The surface that this nanobody covers, on a phage tail protein from Enterobacteriaceae, has two main parts. One is a patch of aromatic and aliphatic side chains, and the other is the end of a helix and the loop that follows it, where backbone groups are available for hydrogen bonding. All structures and binding changes described here come from computation, and none was measured in the laboratory.

The target sequence, possibly one domain of the protein, is: MNYVYSAKNNVFFPVILLDSYKAAGWDTSDVVPVEESVQVEFTTYKKGKICTPGADGMPAWGDVPIVTPPHGDGDAVSPESLAL

The starting nanobody is: DVQLVESGGGLVQAGGSLRVSCAASGRTSSIKAMGWFRQAPGKEREFVAAIDLEVGQTYYADSVKGRFTISRDSAKNTVYLQMNSLKPEDTAVYYCAALRRRLPGGIIVEEYYDYWGQGTQVTVSS

This is the structural model for those sequences.
């Protein structure tokens, strides 16, 4: 098991670096071990989804909030677009 | 404020490798993540890779996993995208982007990014 997940921070920490994160001031009190396949899944792009803490303290897929500036064609919002 | 400058684009044969760089300047202490997006002619811009600059966690599009690696220079505000095993479908303008707020799950969401570079062209010939 190479990773732990922190629901409080919504991040995966490598187990080998966990003490370094503690020393840097990260709150690691809620970490749980996760399989590498779980870390890979939730760090791979999924359209319309974001990784969010689930009720069990494990990573889960949530929907991206659809509160974007209006625009005429759908999926992408550029920084210079009003996306009206 | 924050300026992002990409470099390292160019022409490369299929199967080859290329490394693009993005240097951030200005008020860079506000940057919590940096990422790469790409846009091919006639297509929507798509997420490629991103790195959380506070924890070092990396994120990838499925189409580039195992071939592309995002990394950072710990002493500078520069991120790199090492692109290996390049394919013609990787041909695109590659944009560097920076996210000012820490939004771990949102690092893959294009519309949350506050700053954008001008882009660098990567062309992969068959």
């Amino acid at each position: 098991m190479n990773y732990v997940y922190s629901a409080k921070n919504n991040v995966f920490f490598p187990v080998i670096l966990l003490d370094s994160y503690k020393a840097a001031g990260w709150d690691t009190s809620d970490v749980v071990p996760v399989e590498e396949s779980v870390q890979v899944e939730f760090t791979t792009y999924k359209k319309g989804k974001i990784c969010t803490p689930g009720a069990d303290g494990m990573p889960a897929w949530g929907d991206v909030p659809i509160v974007t500036p209006p625009h005429g064609d759908g999926d992408a919002v550029s920084p210079e677009s009003l996306a009206l | 404020d924050v300026q992002l400058v990409e470099s390292g684009g160019g022409l490369v044969q299929a199967g080859g490798s290329l490394r693009v760089s993005c240097a951030a300047s200005g008020r860079t202490s506000s940057i919590k993540a940096m990422g790469w997006f790409r846009q091919a002619p006639g297509k929507e811009r798509e997420f490629v890779a991103a790195i959380d600059l506070e924890v070092g966690q990396t994120y990838y599009a499925d189409s580039v996993k195992g071939r592309f690696t995002i990394s950072r220079d710990s002493a500078k505000n520069t991120v790199y995208l090492q692109m290996n095993s390049l394919k013609p479908e990787d041909t695109a303008v590659y944009y560097c982007a920076a996210l000012r707020r820490r939004l771990p799950g949102g690092i893959i969401v294009e519309e949350y990014y506050d700053y954008w570079g001008q882009g660098t062209q990567v062309t992969v010939s068959s």

Residues are numbered sequentially along each chain, not by an antibody scheme. In the starting model, the binder's CDR2 spans both parts: Val55 lies against the target's Val11, Tyr21 and Trp26, while Gln57 and Tyr59 rest on the target's Thr43. Framework residue Tyr60 makes backbone hydrogen bonds with the target's Thr43 and Tyr45, and CDR3 adds contacts around the edge. Each step makes substitutions in the binder and is compared with the baseline, the best design up to that point.

The first step is Thr58Ser/Tyr59Asn, in CDR2. Thr58 only grazes the target's Thr43, while Tyr59 rests against it. The predicted interface after this pair is much less stable. Both new residues keep similar contacts with Thr43, but the binder shifts and its Ile108 gains the target's Ile50. A small amide may be a poor substitute for a broad ring, although the two substitutions cannot be separated here.

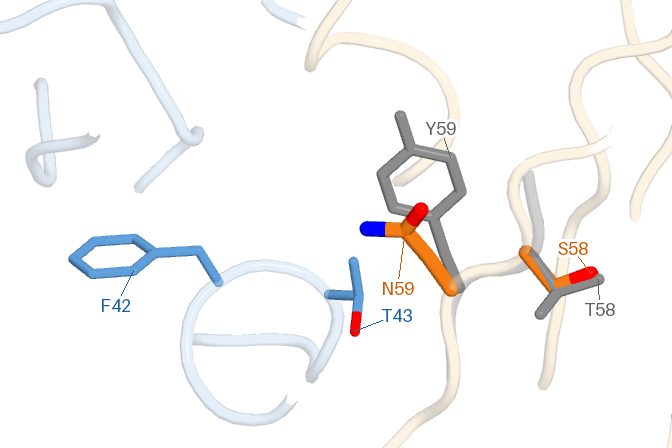
Thr58Ser/Tyr59Asn beside the target's Phe42 and Thr43, with the old binder laid onto the new pose; old side chains are gray, new ones orange and target residues blue. The close-ups each come from a single predicted structure, whose polar contacts are dashed; the text goes by what most predictions agree on, which may be fewer bonds.

Ile108Leu alters a CDR3 residue that lies against the target's Tyr45. In this model, it appears to leave the binder worse at binding. Leucine still meets Tyr45, so no lost contact explains the result. Isoleucine branches nearer the backbone, which may better suit the ring or the shape of the loop.

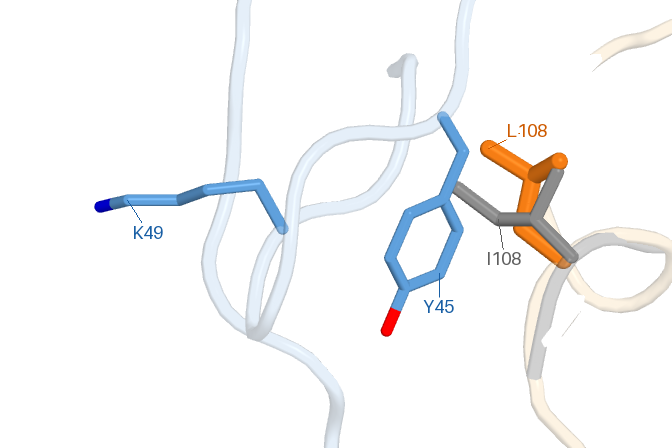
Ile108Leu near the target's Tyr45 and Lys49, with the old binder laid onto the new pose.

Tyr59Val/Val109Ile changes the residues that meet the target's Thr43 and Val64, respectively. The prediction flags this pair as probably far looser than the baseline. The variant has no reliable placement on the target. Removing the ring at 59 or adding bulk at 109 could be responsible.

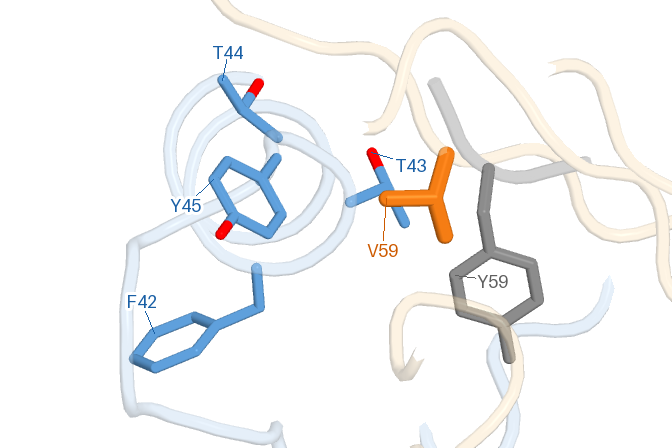
Tyr59Val with the target's Phe42, Thr43, Thr44 and Tyr45.

Glu110Tyr replaces a CDR3 residue with no lasting target contact. If it is made, binding is expected to be much poorer. The model no longer settles on a binding mode, and the contacts offer no explanation. The glutamate may help to organize CDR3.

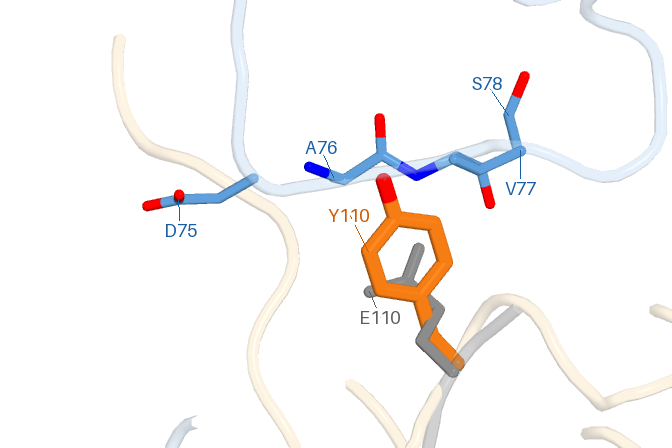
Glu110Tyr near the target's Asp75 to Ser78, with the variant laid onto the earlier pose.

Glu54Phe/Val55Phe puts two rings into CDR2. Both original residues touch the target's Trp26, and Val55 also contacts Val11 and Tyr21, making a backbone hydrogen bond to the latter. The pair probably impairs binding, according to the model. In a shifted pose, Phe54 lies on the target's Ser78, while Phe55 meets Asn9, Val11, Phe13 and Trp26 but loses Tyr21 and the hydrogen bond. Two rigid rings may be too much for this patch.

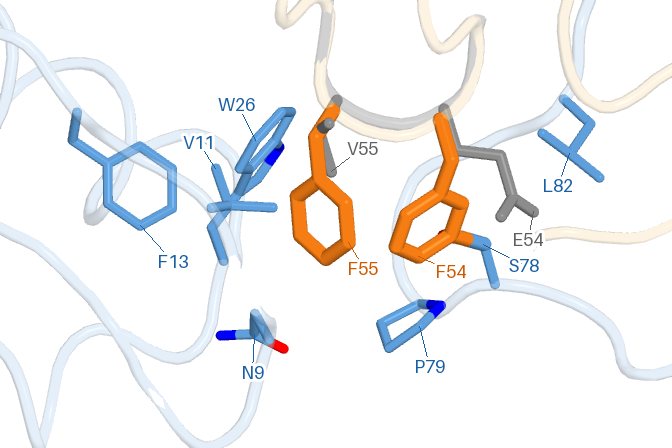
Glu54Phe/Val55Phe with target residues including Val11, Phe13, Trp26 and Ser78, the old binder laid onto the new pose.

Tyr59Arg/Ile108Arg brings positive charge to the positions touching the target's Thr43 and Tyr45. The modelled interface is plausibly far less stable. No convincing complex emerges. Arginine is costly to bury, and the target's Lys46, Lys47 and Lys49 may repel it, though neither substitution can be singled out.

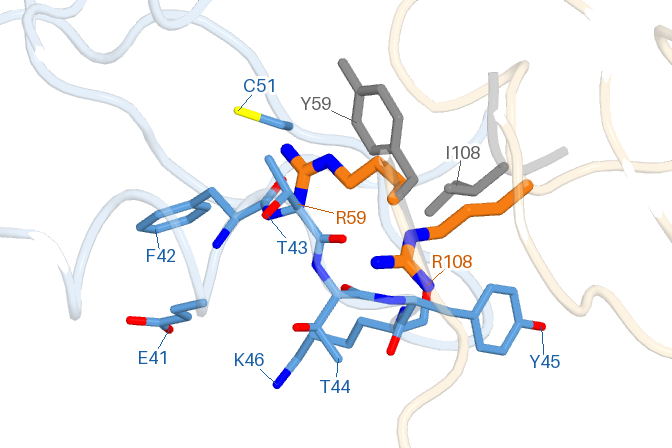
Tyr59Arg/Ile108Arg near the target's Glu41 to Lys46 and Cys51, with the variant laid onto the earlier pose.

Tyr59Phe removes only the hydroxyl from the ring on the target's Thr43. In this model, the binder appears better at binding, and the variant becomes the baseline. Phe59 keeps the contact, and the binder's Arg101 gains one with the target's His71. The ring seems to be the useful part, and dropping the hydroxyl may avoid the cost of drawing a polar group out of water.

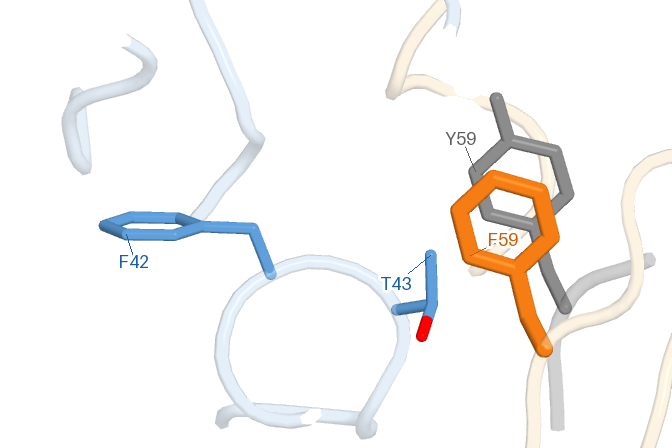
Tyr59Phe beside the target's Phe42 and Thr43.

Arg102Ile changes a CDR3 residue that now brushes the target's Val11 and Trp26. It is flagged as likely to be much looser than the baseline in the prediction. The binder's position becomes uncertain. Isoleucine might seem suited to such nonpolar neighbours, but it may lack arginine's reach, or its branching may distort the loop.

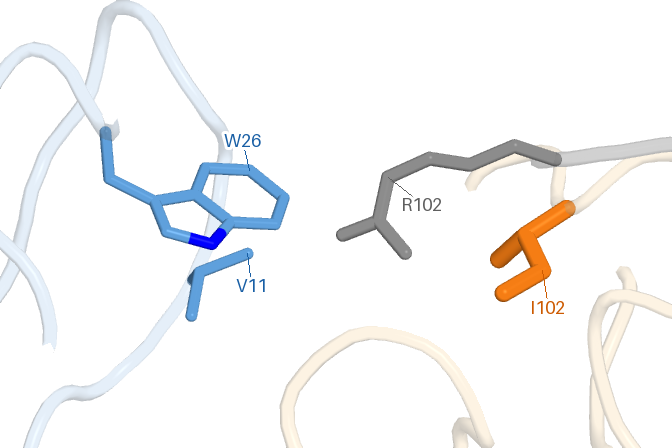
Arg102Ile near the target's Val11 and Trp26, with the variant laid onto the earlier pose.

Ser30Arg/Val55Met combines a CDR1 position that has no steady contact with the CDR2 position on the target's Val11, Tyr21 and Trp26. With both in place, binding is predicted to be better, and the pair is carried forward. Met55 keeps all three partners and the backbone hydrogen bond, and adds the target's Phe13. Arg30 just reaches the target's Gly74 and Asp75, while the binder's Gln57 stops packing against the target's Phe12. Flexible methionine may fill the aromatic patch more completely, and arginine may be drawn to Asp75, but their shares are unknown.

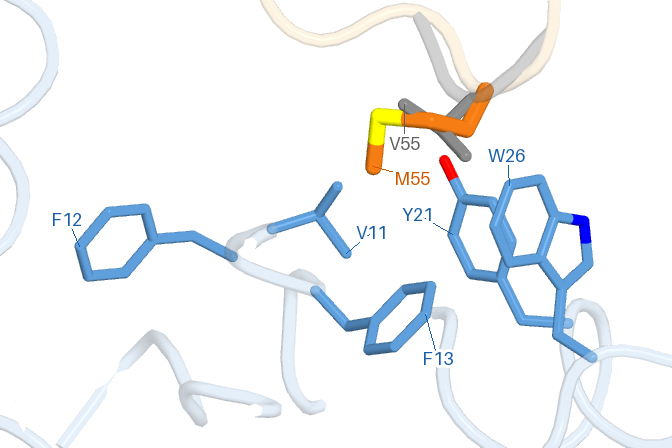
Val55Met among the target's Val11, Phe12, Phe13, Tyr21 and Trp26.

Thr58Ser, now on its own, removes a methyl group from a residue at the fringe of the target's Thr43. The model suggests that it impairs binding. Serine keeps the same faint contact, so the cause may be internal: threonine favors an extended backbone and could steady this part of CDR2. The substitution may therefore account for some of the loss in the first step.

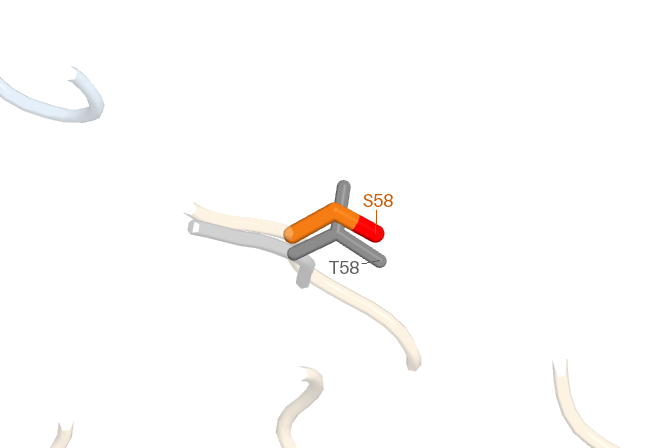
Thr58Ser, with no target residue close enough to be drawn.

Leu103Phe enlarges a CDR3 side chain that has no consistent partner on the target. The computed interface is plausibly as stable as before, and the baseline keeps leucine. Phenylalanine finds no steady partner either, which probably explains the indifference.

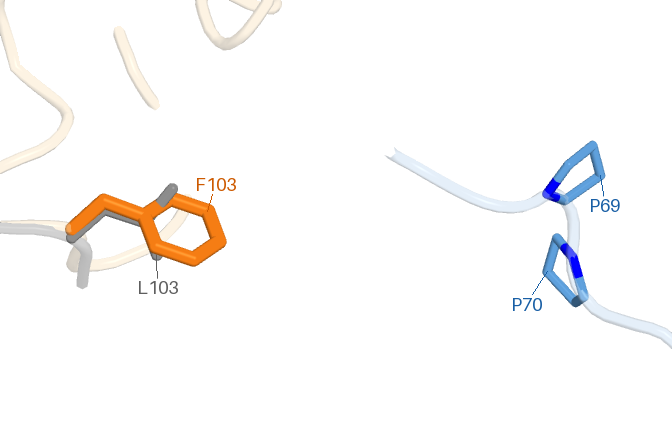
Leu103Phe near the target's Pro69 and Pro70.

Phe59Leu exchanges the ring on the target's Thr43 for a branched aliphatic group. In this model, it leaves the binder far worse at binding. The variant cannot be placed with confidence. Because leucine is also hydrophobic, the position seems to need the size or flatness of a ring, a reading consistent with the earlier pairs containing asparagine, valine and arginine.

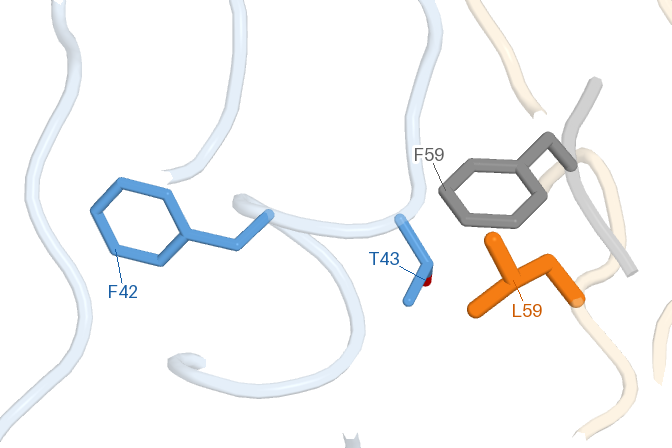
Phe59Leu beside the target's Phe42 and Thr43.

Arg100Leu removes a CDR3 charge that lightly touches the target's Asp75 and Ala76. The prediction marks it as probably tighter than the baseline, which it replaces. The pose shifts, and Leu100 makes no steady target contact, so new packing at this position does not explain the gain. Leucine may instead favor a more suitable conformation of CDR3.

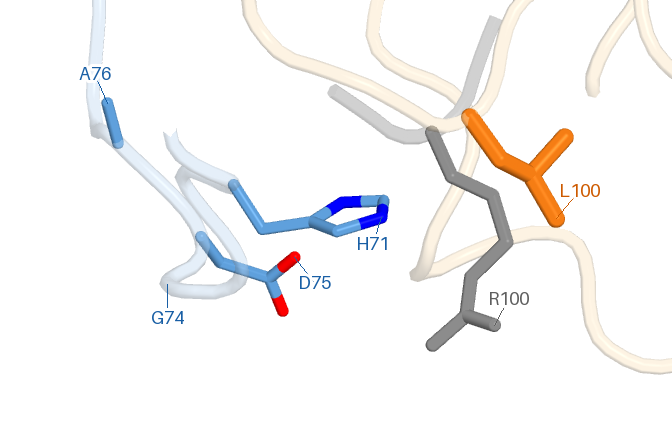
Arg100Leu near the target's His71, Gly74, Asp75 and Ala76.

Gly56His/Gly105Val gives side chains to two glycines. Gly56, in CDR2, has no steady contact, while Gly105, in CDR3, skims the target's Asn10, Ile50 and Cys51. If both are replaced, binding is expected to be far poorer. No dependable pose is found. Glycine permits tight turns and close approach, and either could be lost at either site.

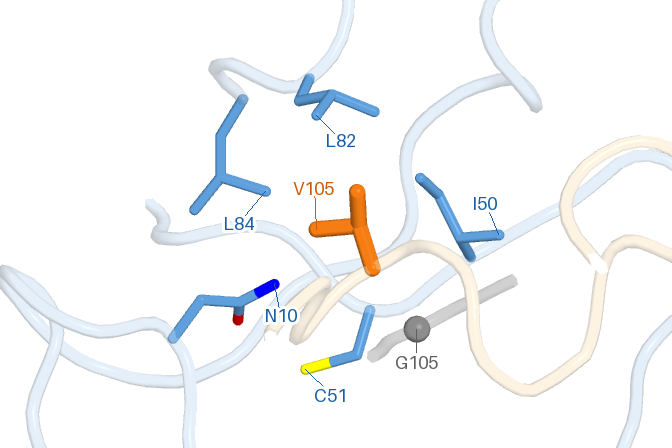
Gly105Val with the target's Asn10, Ile50, Cys51, Leu82 and Leu84.

Gly105Gln changes only the glycine beside the target's Asn10, Ile50 and Cys51. It is predicted to impair binding severely. Again the model finds no settled complex. Position 105 probably has no room for a side chain or needs a backbone geometry peculiar to glycine, which could also explain the preceding result.

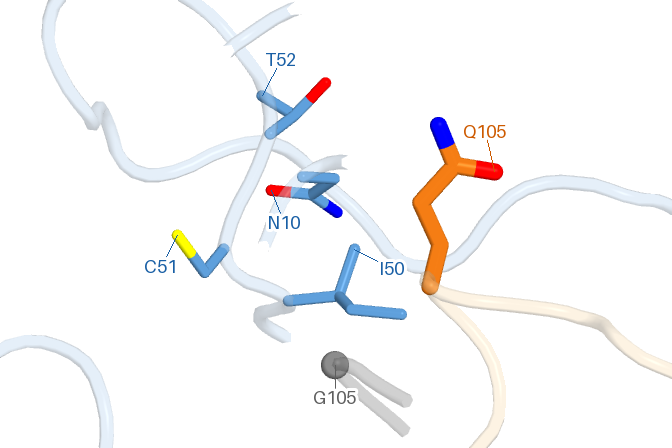
Gly105Gln with the target's Asn10, Ile50, Cys51 and Thr52.

Tyr112Ile replaces a CDR3 ring in slight contact with the target's Ile50 and Val64. The predicted interface is much less stable. The binder moves, and Ile112 grazes the target's Val64, Pro65 and Val67. The binder's Ile108 and Val109 gain the target's Thr44 and Ile50, respectively, but its Phe47, Gln57 and Phe59 lose their packing on Tyr45, Val11 and Thr43. The tyrosine may brace CDR3 so that these distant contacts can form together.

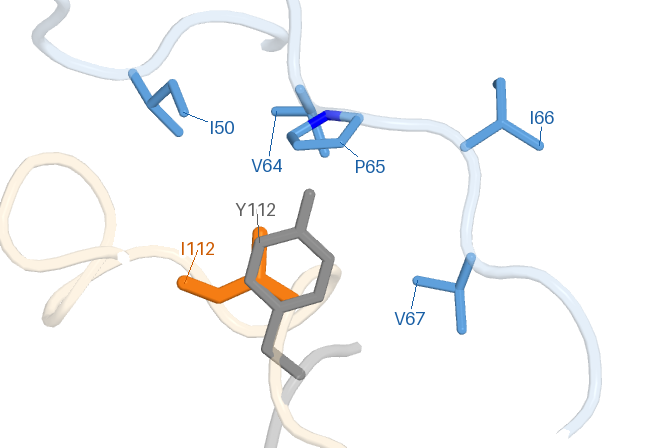
Tyr112Ile near the target's Ile50 and Val64 to Val67.

Gly56Ala/Arg101Gly adds a methyl group in CDR2 and removes a side chain from CDR3, at positions with no steady target contact in this baseline. In this model, the binder appears much worse at binding. Its placement is unreliable, and the contacts do not say why. CDR2 may need its glycine, or a new glycine may make CDR3 too flexible.

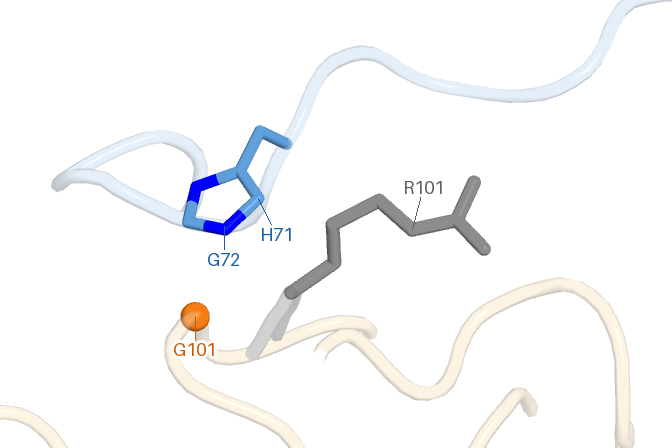
Arg101Gly near the target's His71 and Gly72.

Glu54Asp shortens the acidic CDR2 side chain resting on the target's Trp26. It is probably indistinguishable from the baseline in predicted binding, and glutamate stays. Aspartate keeps the Trp26 contact, and the binder's Tyr112 gains the target's Pro69. The exact length of this acid seems to matter little.

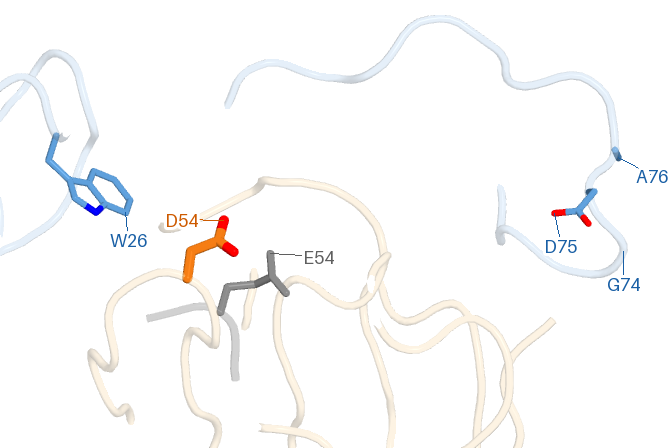
Glu54Asp with the target's Trp26, Gly74, Asp75 and Ala76.

Leu53Phe/Phe59Leu swaps residue types between two CDR2 positions, the first without a steady contact and the second on the target's Thr43. With this swap, binding is expected to be far poorer. No credible pose results. Phe59Leu alone has the same effect, so all that can be said of Phe53 is that it does not compensate.

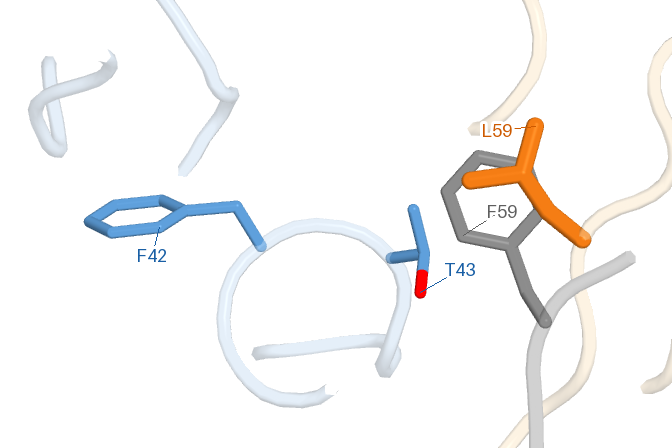
Phe59Leu, from the Leu53Phe/Phe59Leu pair, beside the target's Phe42 and Thr43.

The best design overall is Ser30Arg/Val55Met/Tyr59Phe/Arg100Leu. It is predicted to bind far better than the starting nanobody, and its interface is modelled with confidence.

Its sequence is: DVQLVESGGGLVQAGGSLRVSCAASGRTSRIKAMGWFRQAPGKEREFVAAIDLEMGQTFYADSVKGRFTISRDSAKNTVYLQMNSLKPEDTAVYYCAALLRRLPGGIIVEEYYDYWGQGTQVTVSS

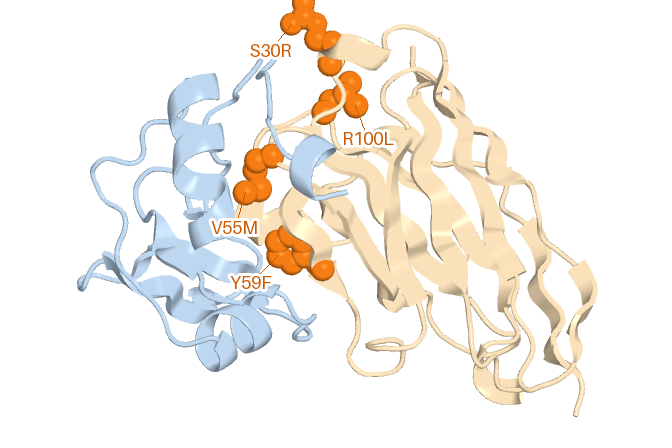
The whole final complex, with the target pale blue, the binder pale orange and the side chains that differ from the start as orange spheres.

The predictions favor a binder that holds both parts of this surface. On the target's Val11, Phe13, Tyr21 and Trp26, they favor methionine at binder position 55, tested only together with Arg30, with its backbone hydrogen bond to Tyr21 intact and either acid at 54. On the target's Thr43 they favor an aromatic ring at 59, phenylalanine over tyrosine, with threonine beside it at 58. The best model also retains hydrogen bonds from the binder's Gln57 to the Phe12 backbone, from the Tyr60 backbone to Thr43 and Tyr45, and from Lys65 to Thr44. The binder's Phe47 and Ile108 cover the target's Tyr45, with isoleucine preferred to leucine at 108, while Pro104 rests on Asn10 and Val11, and Val109 on Val64.

In CDR3, the predictions favor leucine at 100 and keeping Arg102, Gly105, Glu110 and Tyr112, although these touch the target little or not at all. They disfavor a nonaromatic residue at 59, a side chain at 105, paired phenylalanines at 54 and 55, and paired arginines at 59 and 108. Gly56 is also best left alone, though it was changed only alongside other residues.